Design review of a minibinder against an LprI-like domain protein

The target is the lysozyme inhibitor LprI-like N-terminal domain-containing protein from Erwiniaceae.

Target sequence: MKLTALVLLSLTFPMIGLAAEPGEEIDQQLQACKLHANSTADNAQCYSSAIQQWDDELNKQYQLLLNAQPQSVRQKIIAAQRSWLHYRDSYNAAISAYYQQQQGTVWPLVAAESKLKVIRDKAIDLYKLRVSTDLAAEQE

Starting minibinder sequence: SEEDQIDLLTFKLLMAVKEGNNEAYPELKRLYEQAVANGAPERIVRDMKAILRMMEQIMAEQAAAQ

The two are predicted to dock like this:
């Protein structure tokens, strides 16, 4: 329920002990930016910057995942990522259209938060996929 | 602007509930009370009040679980 600090998970500890997830500094920088933001426009800029940084992190995790794979696996990951990019674009458009029904500058900010979550979750998901077999490597 | 500050307050309230940021409650409540005193539109006041009640309920549930 409570996700207010550098820990991305709730106060209920997950069953799986997680190594530091990628982009923890991006999340910290977003919160610091918001503390200094004195308008809805300043907040929007904080989210725009965080979205760009998570896009960079997504691309990093995607390349790390691809570099570890033989060609047949690489092709399947590439196809999946192309489908996800289409999903992201369509869902971002739906998020925008959904919140544009409301009046006020609150709702563009809520939309930005939702769009940030889409790209952040995917970057973390690619990281988790890449490291999911590390249990065997940790024994070495 | 004053309207922008009211919108920003509403956003901060929503994010505090979503993030479970109970430490922000006293300041957000104070700012809400100032917005009401300054004549914030009734519909916005109702929305902010509903969000504050959600925060209060979450805090009460957490206190009961302690």

Every structure and outcome described here is a computed prediction, untested by experiment.

The first trial, S1D/I6T/K12R, probably makes a better binder, according to the predictions. The starting design has no reliable placement on the target, so there are no old contacts to compare. In the variant, Arg12 on the binder's first helix grazes target Ala37, while the binder's N-terminal Asp1 and first-helix Thr6 make no lasting contact. The replacements come together, so none can take the credit alone. All three are carried forward in the current lead.

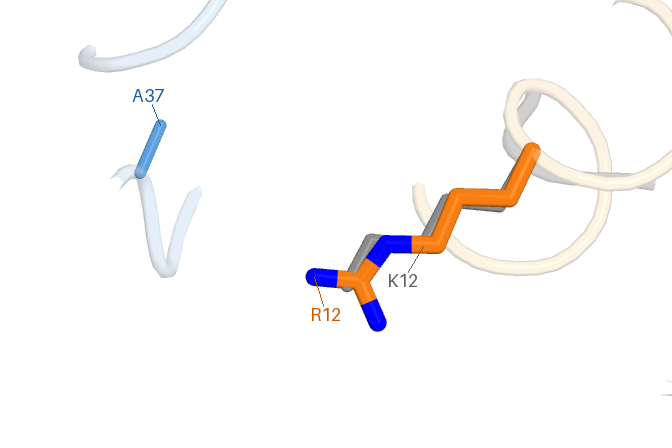
K12R beside target Ala37, with the old side chain in gray, the new one in orange and the target in blue. Dashes in these pictures mark polar contacts in a single prediction; some don't hold up in repeat predictions, and the text doesn't count them.

R46K, when placed in the current lead, is predicted to leave binding about where it was. Neither arginine nor lysine at this third-helix position engages the target steadily, and the positive charge is preserved. Arg46 stays.

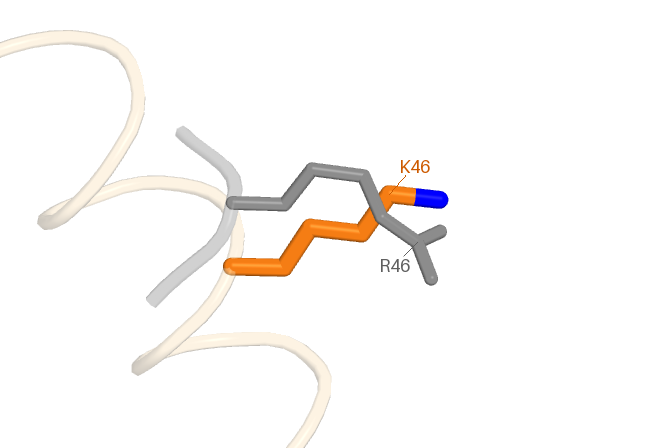
R46K, with no target residue near enough to be drawn.

D4N appears strongly detrimental to predicted binding. Asp4, on the binder's first helix, rests against target Ser39 and Thr40 and hydrogen-bonds to both the backbone and side chain of Thr40. With asparagine, the binder can no longer be placed reliably. The two side chains are nearly the same size, which suggests that the carboxylate matters. Target Thr40 lies at the start of a helix, where exposed backbone NH groups often favor a negative charge. Asp4 is kept.

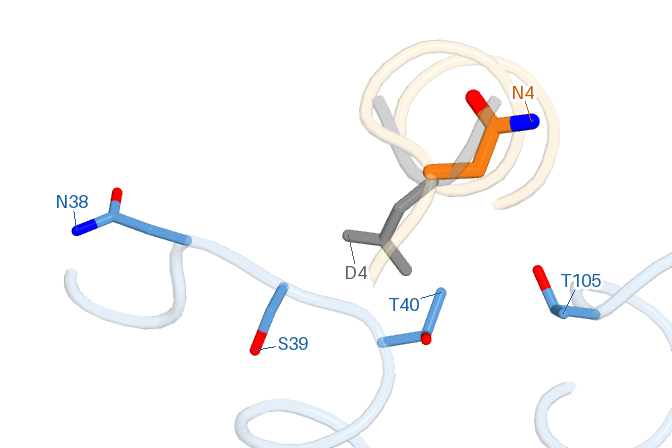
D4N with target Asn38, Ser39, Thr40 and Thr105.

D7T is probably a neutral change, as modelled. Asp7, on the binder's first helix, hydrogen-bonds to the backbone and side chain of target Thr105 and leans against Val106. Threonine gives up those bonds and instead nestles against target Thr40, Thr105 and Val106. The added packing may offset the lost polar contacts. The replacement is not adopted.

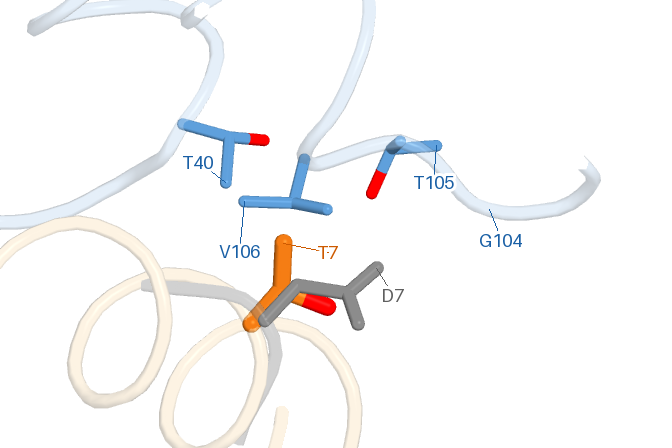
D7T with target Thr40, Gly104, Thr105 and Val106.

Placing D4F in the current lead shifts computed binding very unfavorably. Phenylalanine cannot reproduce the aspartate's hydrogen bonds to target Thr40, and no dependable complex emerges. A bulky, nonpolar ring is presumably a poor match for this small polar site, and it is discarded.

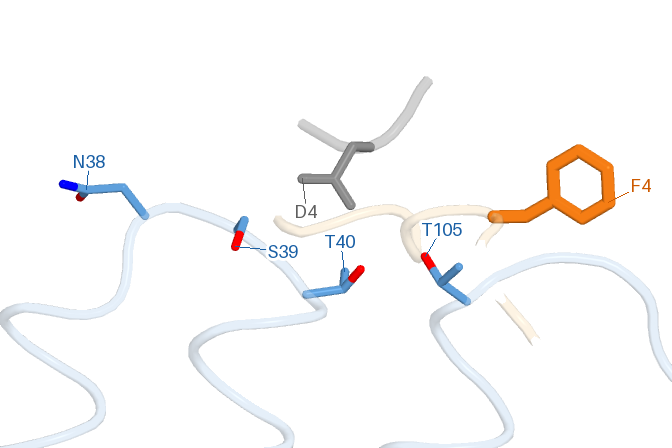
D4F laid onto the earlier design's pose, with target Asn38, Ser39, Thr40 and Thr105.

F11L appears highly detrimental to modelled binding. Phe11, on the binder's first helix, sits against a hydrophobic patch formed by target Tyr47, Leu109 and Val110. The leucine variant has no well-defined position on the target. Leucine is also hydrophobic, so the patch probably needs the reach or broad, flat face of the ring. Phe11 remains.

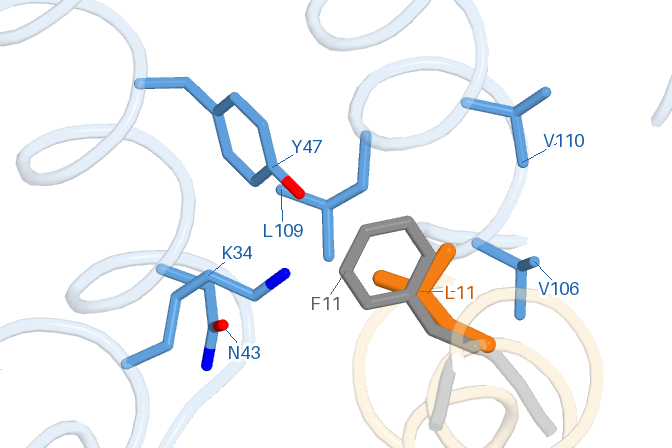
F11L laid onto the earlier design's pose, with target residues including Tyr47, Val106, Leu109 and Val110.

D7N is expected to give a much better binder. Where aspartate bonds to the backbone and side chain of target Thr105, asparagine bonds to the backbones of both Thr105 and Val106 and fits against Gly104 and Thr105. Removing the charge is unlikely to be the whole explanation, since uncharged threonine brings no gain. More likely the amide, which can both donate and accept hydrogen bonds, has the right geometry for this stretch of target backbone. Asn7 joins the current lead.

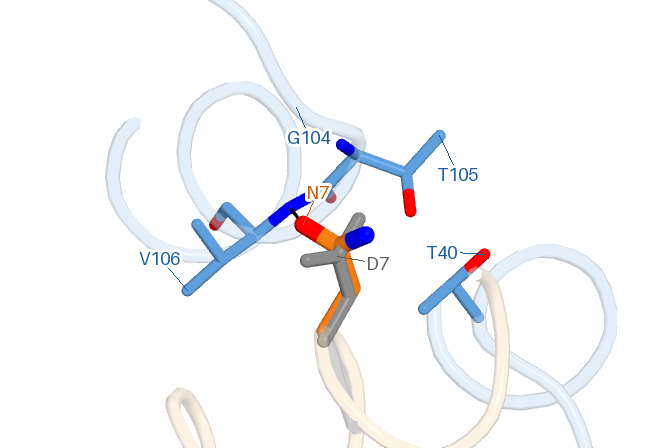
D7N with target Thr40, Gly104, Thr105 and Val106.

D47S, when placed in the current lead, produces a large favorable shift in predicted binding. Asp47, on the binder's third helix, has no stable contact, whereas serine hydrogen-bonds to the backbone of target Gln103 and both bonds to and lies against target Trp107. A small, neutral hydroxyl plausibly fits beside the indole ring where a carboxylate would be costly to bury. The first helix adjusts too: binder Asp4 gains a hydrogen bond to target Thr105 and leaves Ser39, binder Asn7 trades packing with target Gly104 for Val106, and binder Leu8 reaches target Asn43. Ser47 is carried forward.

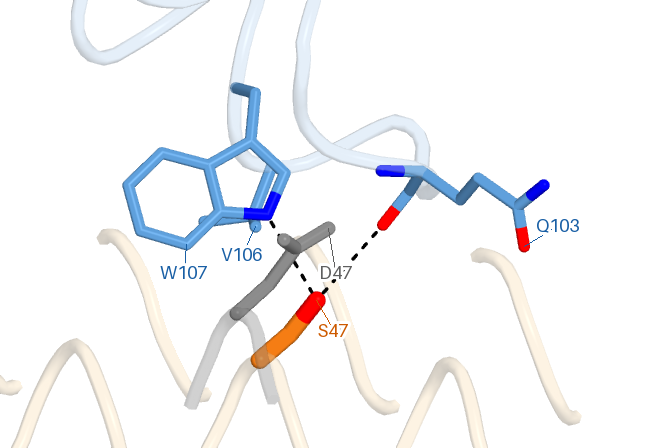
D47S, with the old binder laid onto the new pose beside target Gln103, Val106 and Trp107.

A50L appears inconsequential for computed binding. Alanine and leucine at this third-helix position both touch target Trp107, and the variant adds a hydrogen bond from binder Arg46 to target Gln102. There seems to be room for the larger side chain but no clear reward for it, so Ala50 stays.

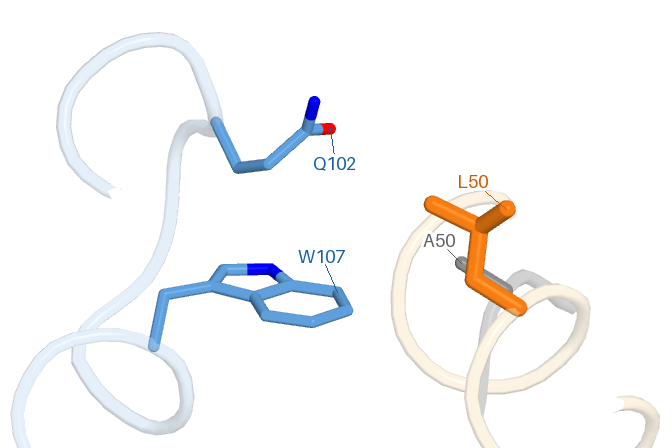
A50L with target Gln102 and Trp107.

K18R probably gives a much worse binder, by prediction. Lys18, on the binder's first helix, forms a salt bridge with target Glu113, and arginine keeps it. Elsewhere, however, hydrogen bonds vanish between binder Asp4 and target Thr105, binder Arg12 and the target Ala37 backbone, and binder Ser47 and the target Gln103 backbone. The earlier packing with target Ser39 and Gly104 returns. Accommodating the longer side chain may nudge the whole binder out of position. Lys18 is retained.

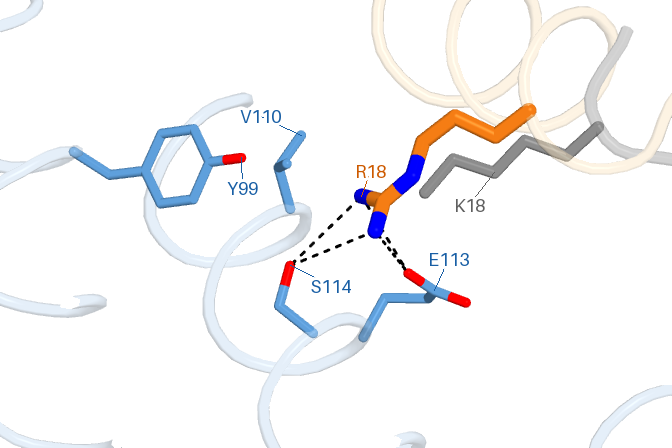
K18R with target Tyr99, Val110, Glu113 and Ser114.

Introduced into the current lead, D4T shifts modelled binding sharply for the worse. Binder Asp4 now hydrogen-bonds to target Thr105 as well as Thr40, and with threonine the arrangement of the complex becomes uncertain. A short, branched, neutral side chain apparently cannot stand in for the carboxylate, so the replacement is dropped.

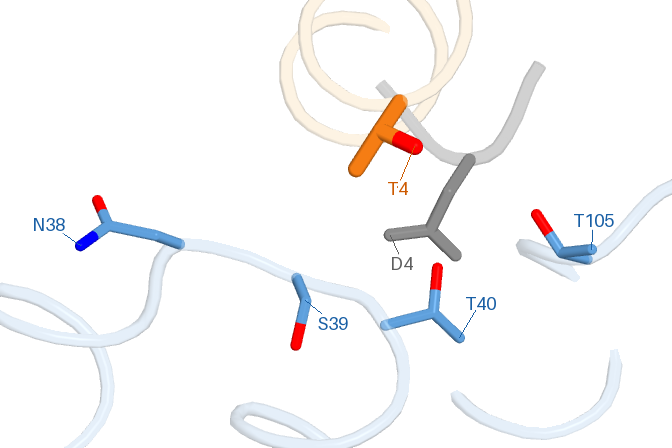
D4T with target Asn38, Ser39, Thr40 and Thr105.

D4E appears detrimental to predicted binding. Glutamate keeps the packing and hydrogen bonds with target Thr40 but misses Thr105. Binder Asn7 also loses its bonds to the backbones of target Thr105 and Val106, and binder Leu8 parts from target Asn38. The penalty is milder than for asparagine, phenylalanine or threonine, suggesting that the charge preserves the anchor while the extra length disturbs its neighbors. Asp4 again stays.

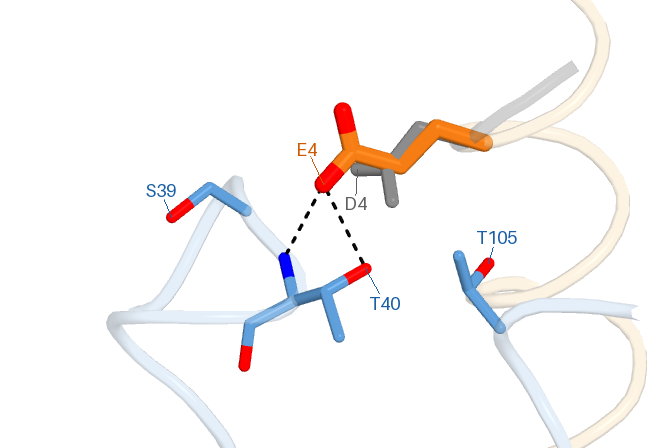
D4E with target Ser39, Thr40 and Thr105.

L8F/E19K/A50L is probably a worse binder, as computed. On the binder's first helix, Phe8 keeps leucine's contacts with target Asn38, Ser39 and Asn43 and adds Ala37. Binder Lys19 hydrogen-bonds to target Gln31, which glutamate only brushes. Binder Leu50 still meets target Trp107, and binder Arg46 again bonds to target Gln102, but binder Arg12 loses its bond to the target Ala37 backbone. Since A50L alone is neutral, suspicion falls on L8F, E19K or the combination, though the contacts do not settle the cause. None is kept.

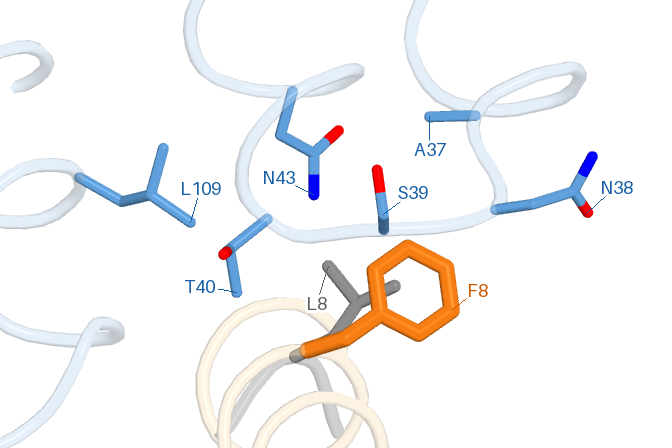
L8F with target Ala37, Asn38, Ser39, Thr40, Asn43 and Leu109.

M54R, when placed in the current lead, is predicted to weaken binding greatly. Met54, on the binder's third helix, lies against target Trp107, while arginine finds no consistent partner. Binder Asp4 loses its bond to target Thr105, and first-helix packing slips from target Val106 and Asn43 back to Gly104 and Ser39. A flexible, nonpolar side chain probably covers the indole in a way that a charged one cannot. Met54 remains.

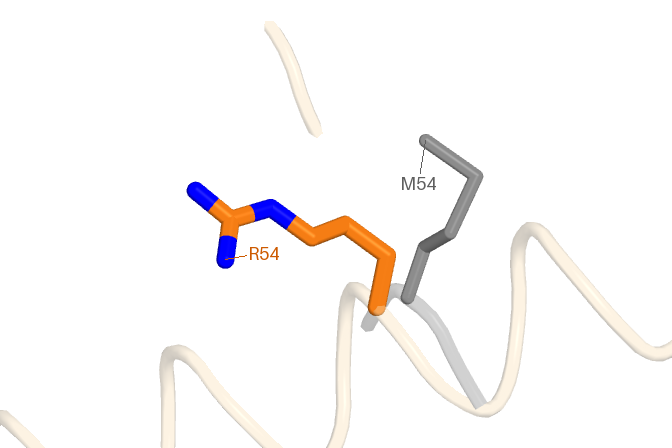
M54R, with the old binder laid onto the new pose and no target residue near enough to be drawn.

Q5P appears severely detrimental to modelled binding. Gln5, on the binder's first helix, hydrogen-bonds to the backbone of target Asn38, and the proline variant finds no convincing placement. Proline removes the side-chain amide and may also distort the helix next to binder Asp4; this trial cannot separate the two effects. Gln5 is kept.

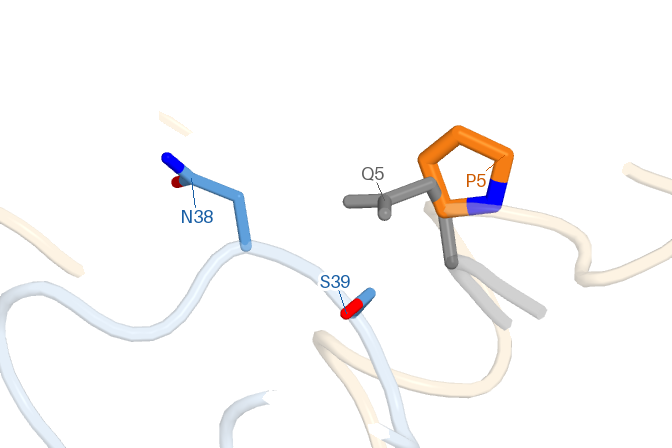
Q5P with target Asn38 and Ser39.

K18N is expected to make a much worse binder. The salt bridge to target Glu113 disappears, and asparagine makes no lasting contact in its place. Binder Asp4 and Arg12 lose their respective bonds to target Thr105 and Ala37, and binder Leu8 leaves target Asn43, although packing with target Ser39 and Gly104 returns. Taken with K18R, this suggests that the position needs both a positive charge and lysine's particular shape. The replacement is not adopted.

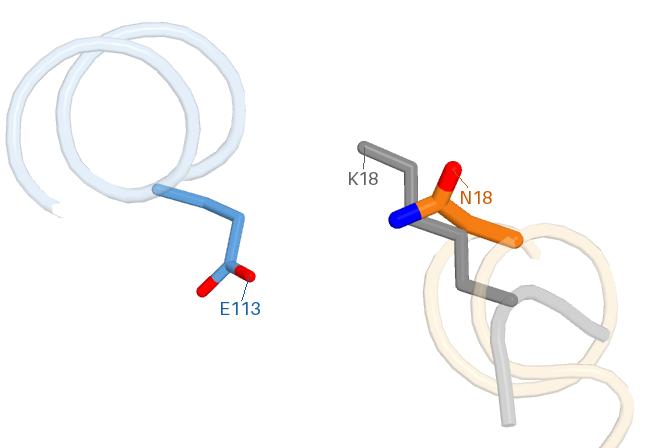
K18N with target Glu113.

The best design overall is the one reached with D47S, carrying S1D/I6T/D7N/K12R/D47S. It has a confidently modelled interface and is predicted to bind far better than the start.

Final sequence: DEEDQTNLLTFRLLMAVKEGNNEAYPELKRLYEQAVANGAPERIVRSMKAILRMMEQIMAEQAAAQ

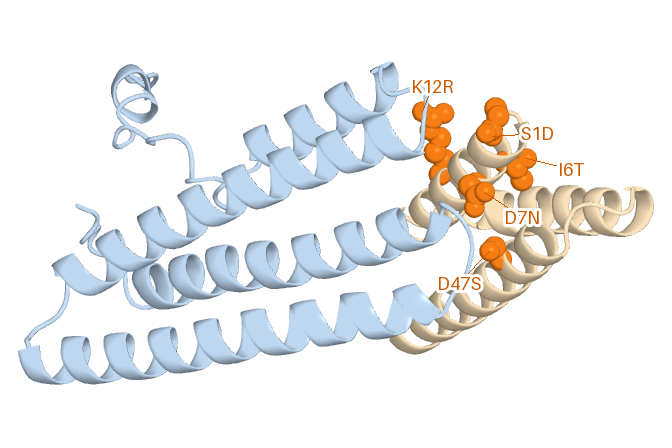
The whole final complex, with the target in pale blue, the binder in pale orange and the side chains that differ from the start as orange spheres.

Against this target, the predictions favor a first helix with closely fitted polar side chains on either side of an aromatic anchor. They prefer a short acid at binder position 4 for target Thr40 and Thr105, and asparagine at 7 for the backbone of target Thr105 and Val106. Phenylalanine at 11 covers the patch around target Tyr47, Val106, Leu109 and Val110, and lysine at 18 pairs with target Glu113. Binder Gln5 and Arg12 add hydrogen bonds to the target backbone, while binder Leu8, Thr10 and Met15 add packing whose individual value is untested.

On the third helix, the predictions favor surrounding target Trp107 with a small hydrogen-bonding serine at binder position 47 and nonpolar side chains at 50, 51 and 54. Position 50 tolerates alanine or leucine, and 46 tolerates arginine or lysine. They disfavor neutralizing or lengthening binder Asp4, proline at 5, leucine in place of the ring at 11, arginine or asparagine at 18, and arginine at 54. At the anchor positions, even a conservative replacement can keep its main contact and still weaken predicted binding, with hydrogen bonds lost elsewhere in the interface.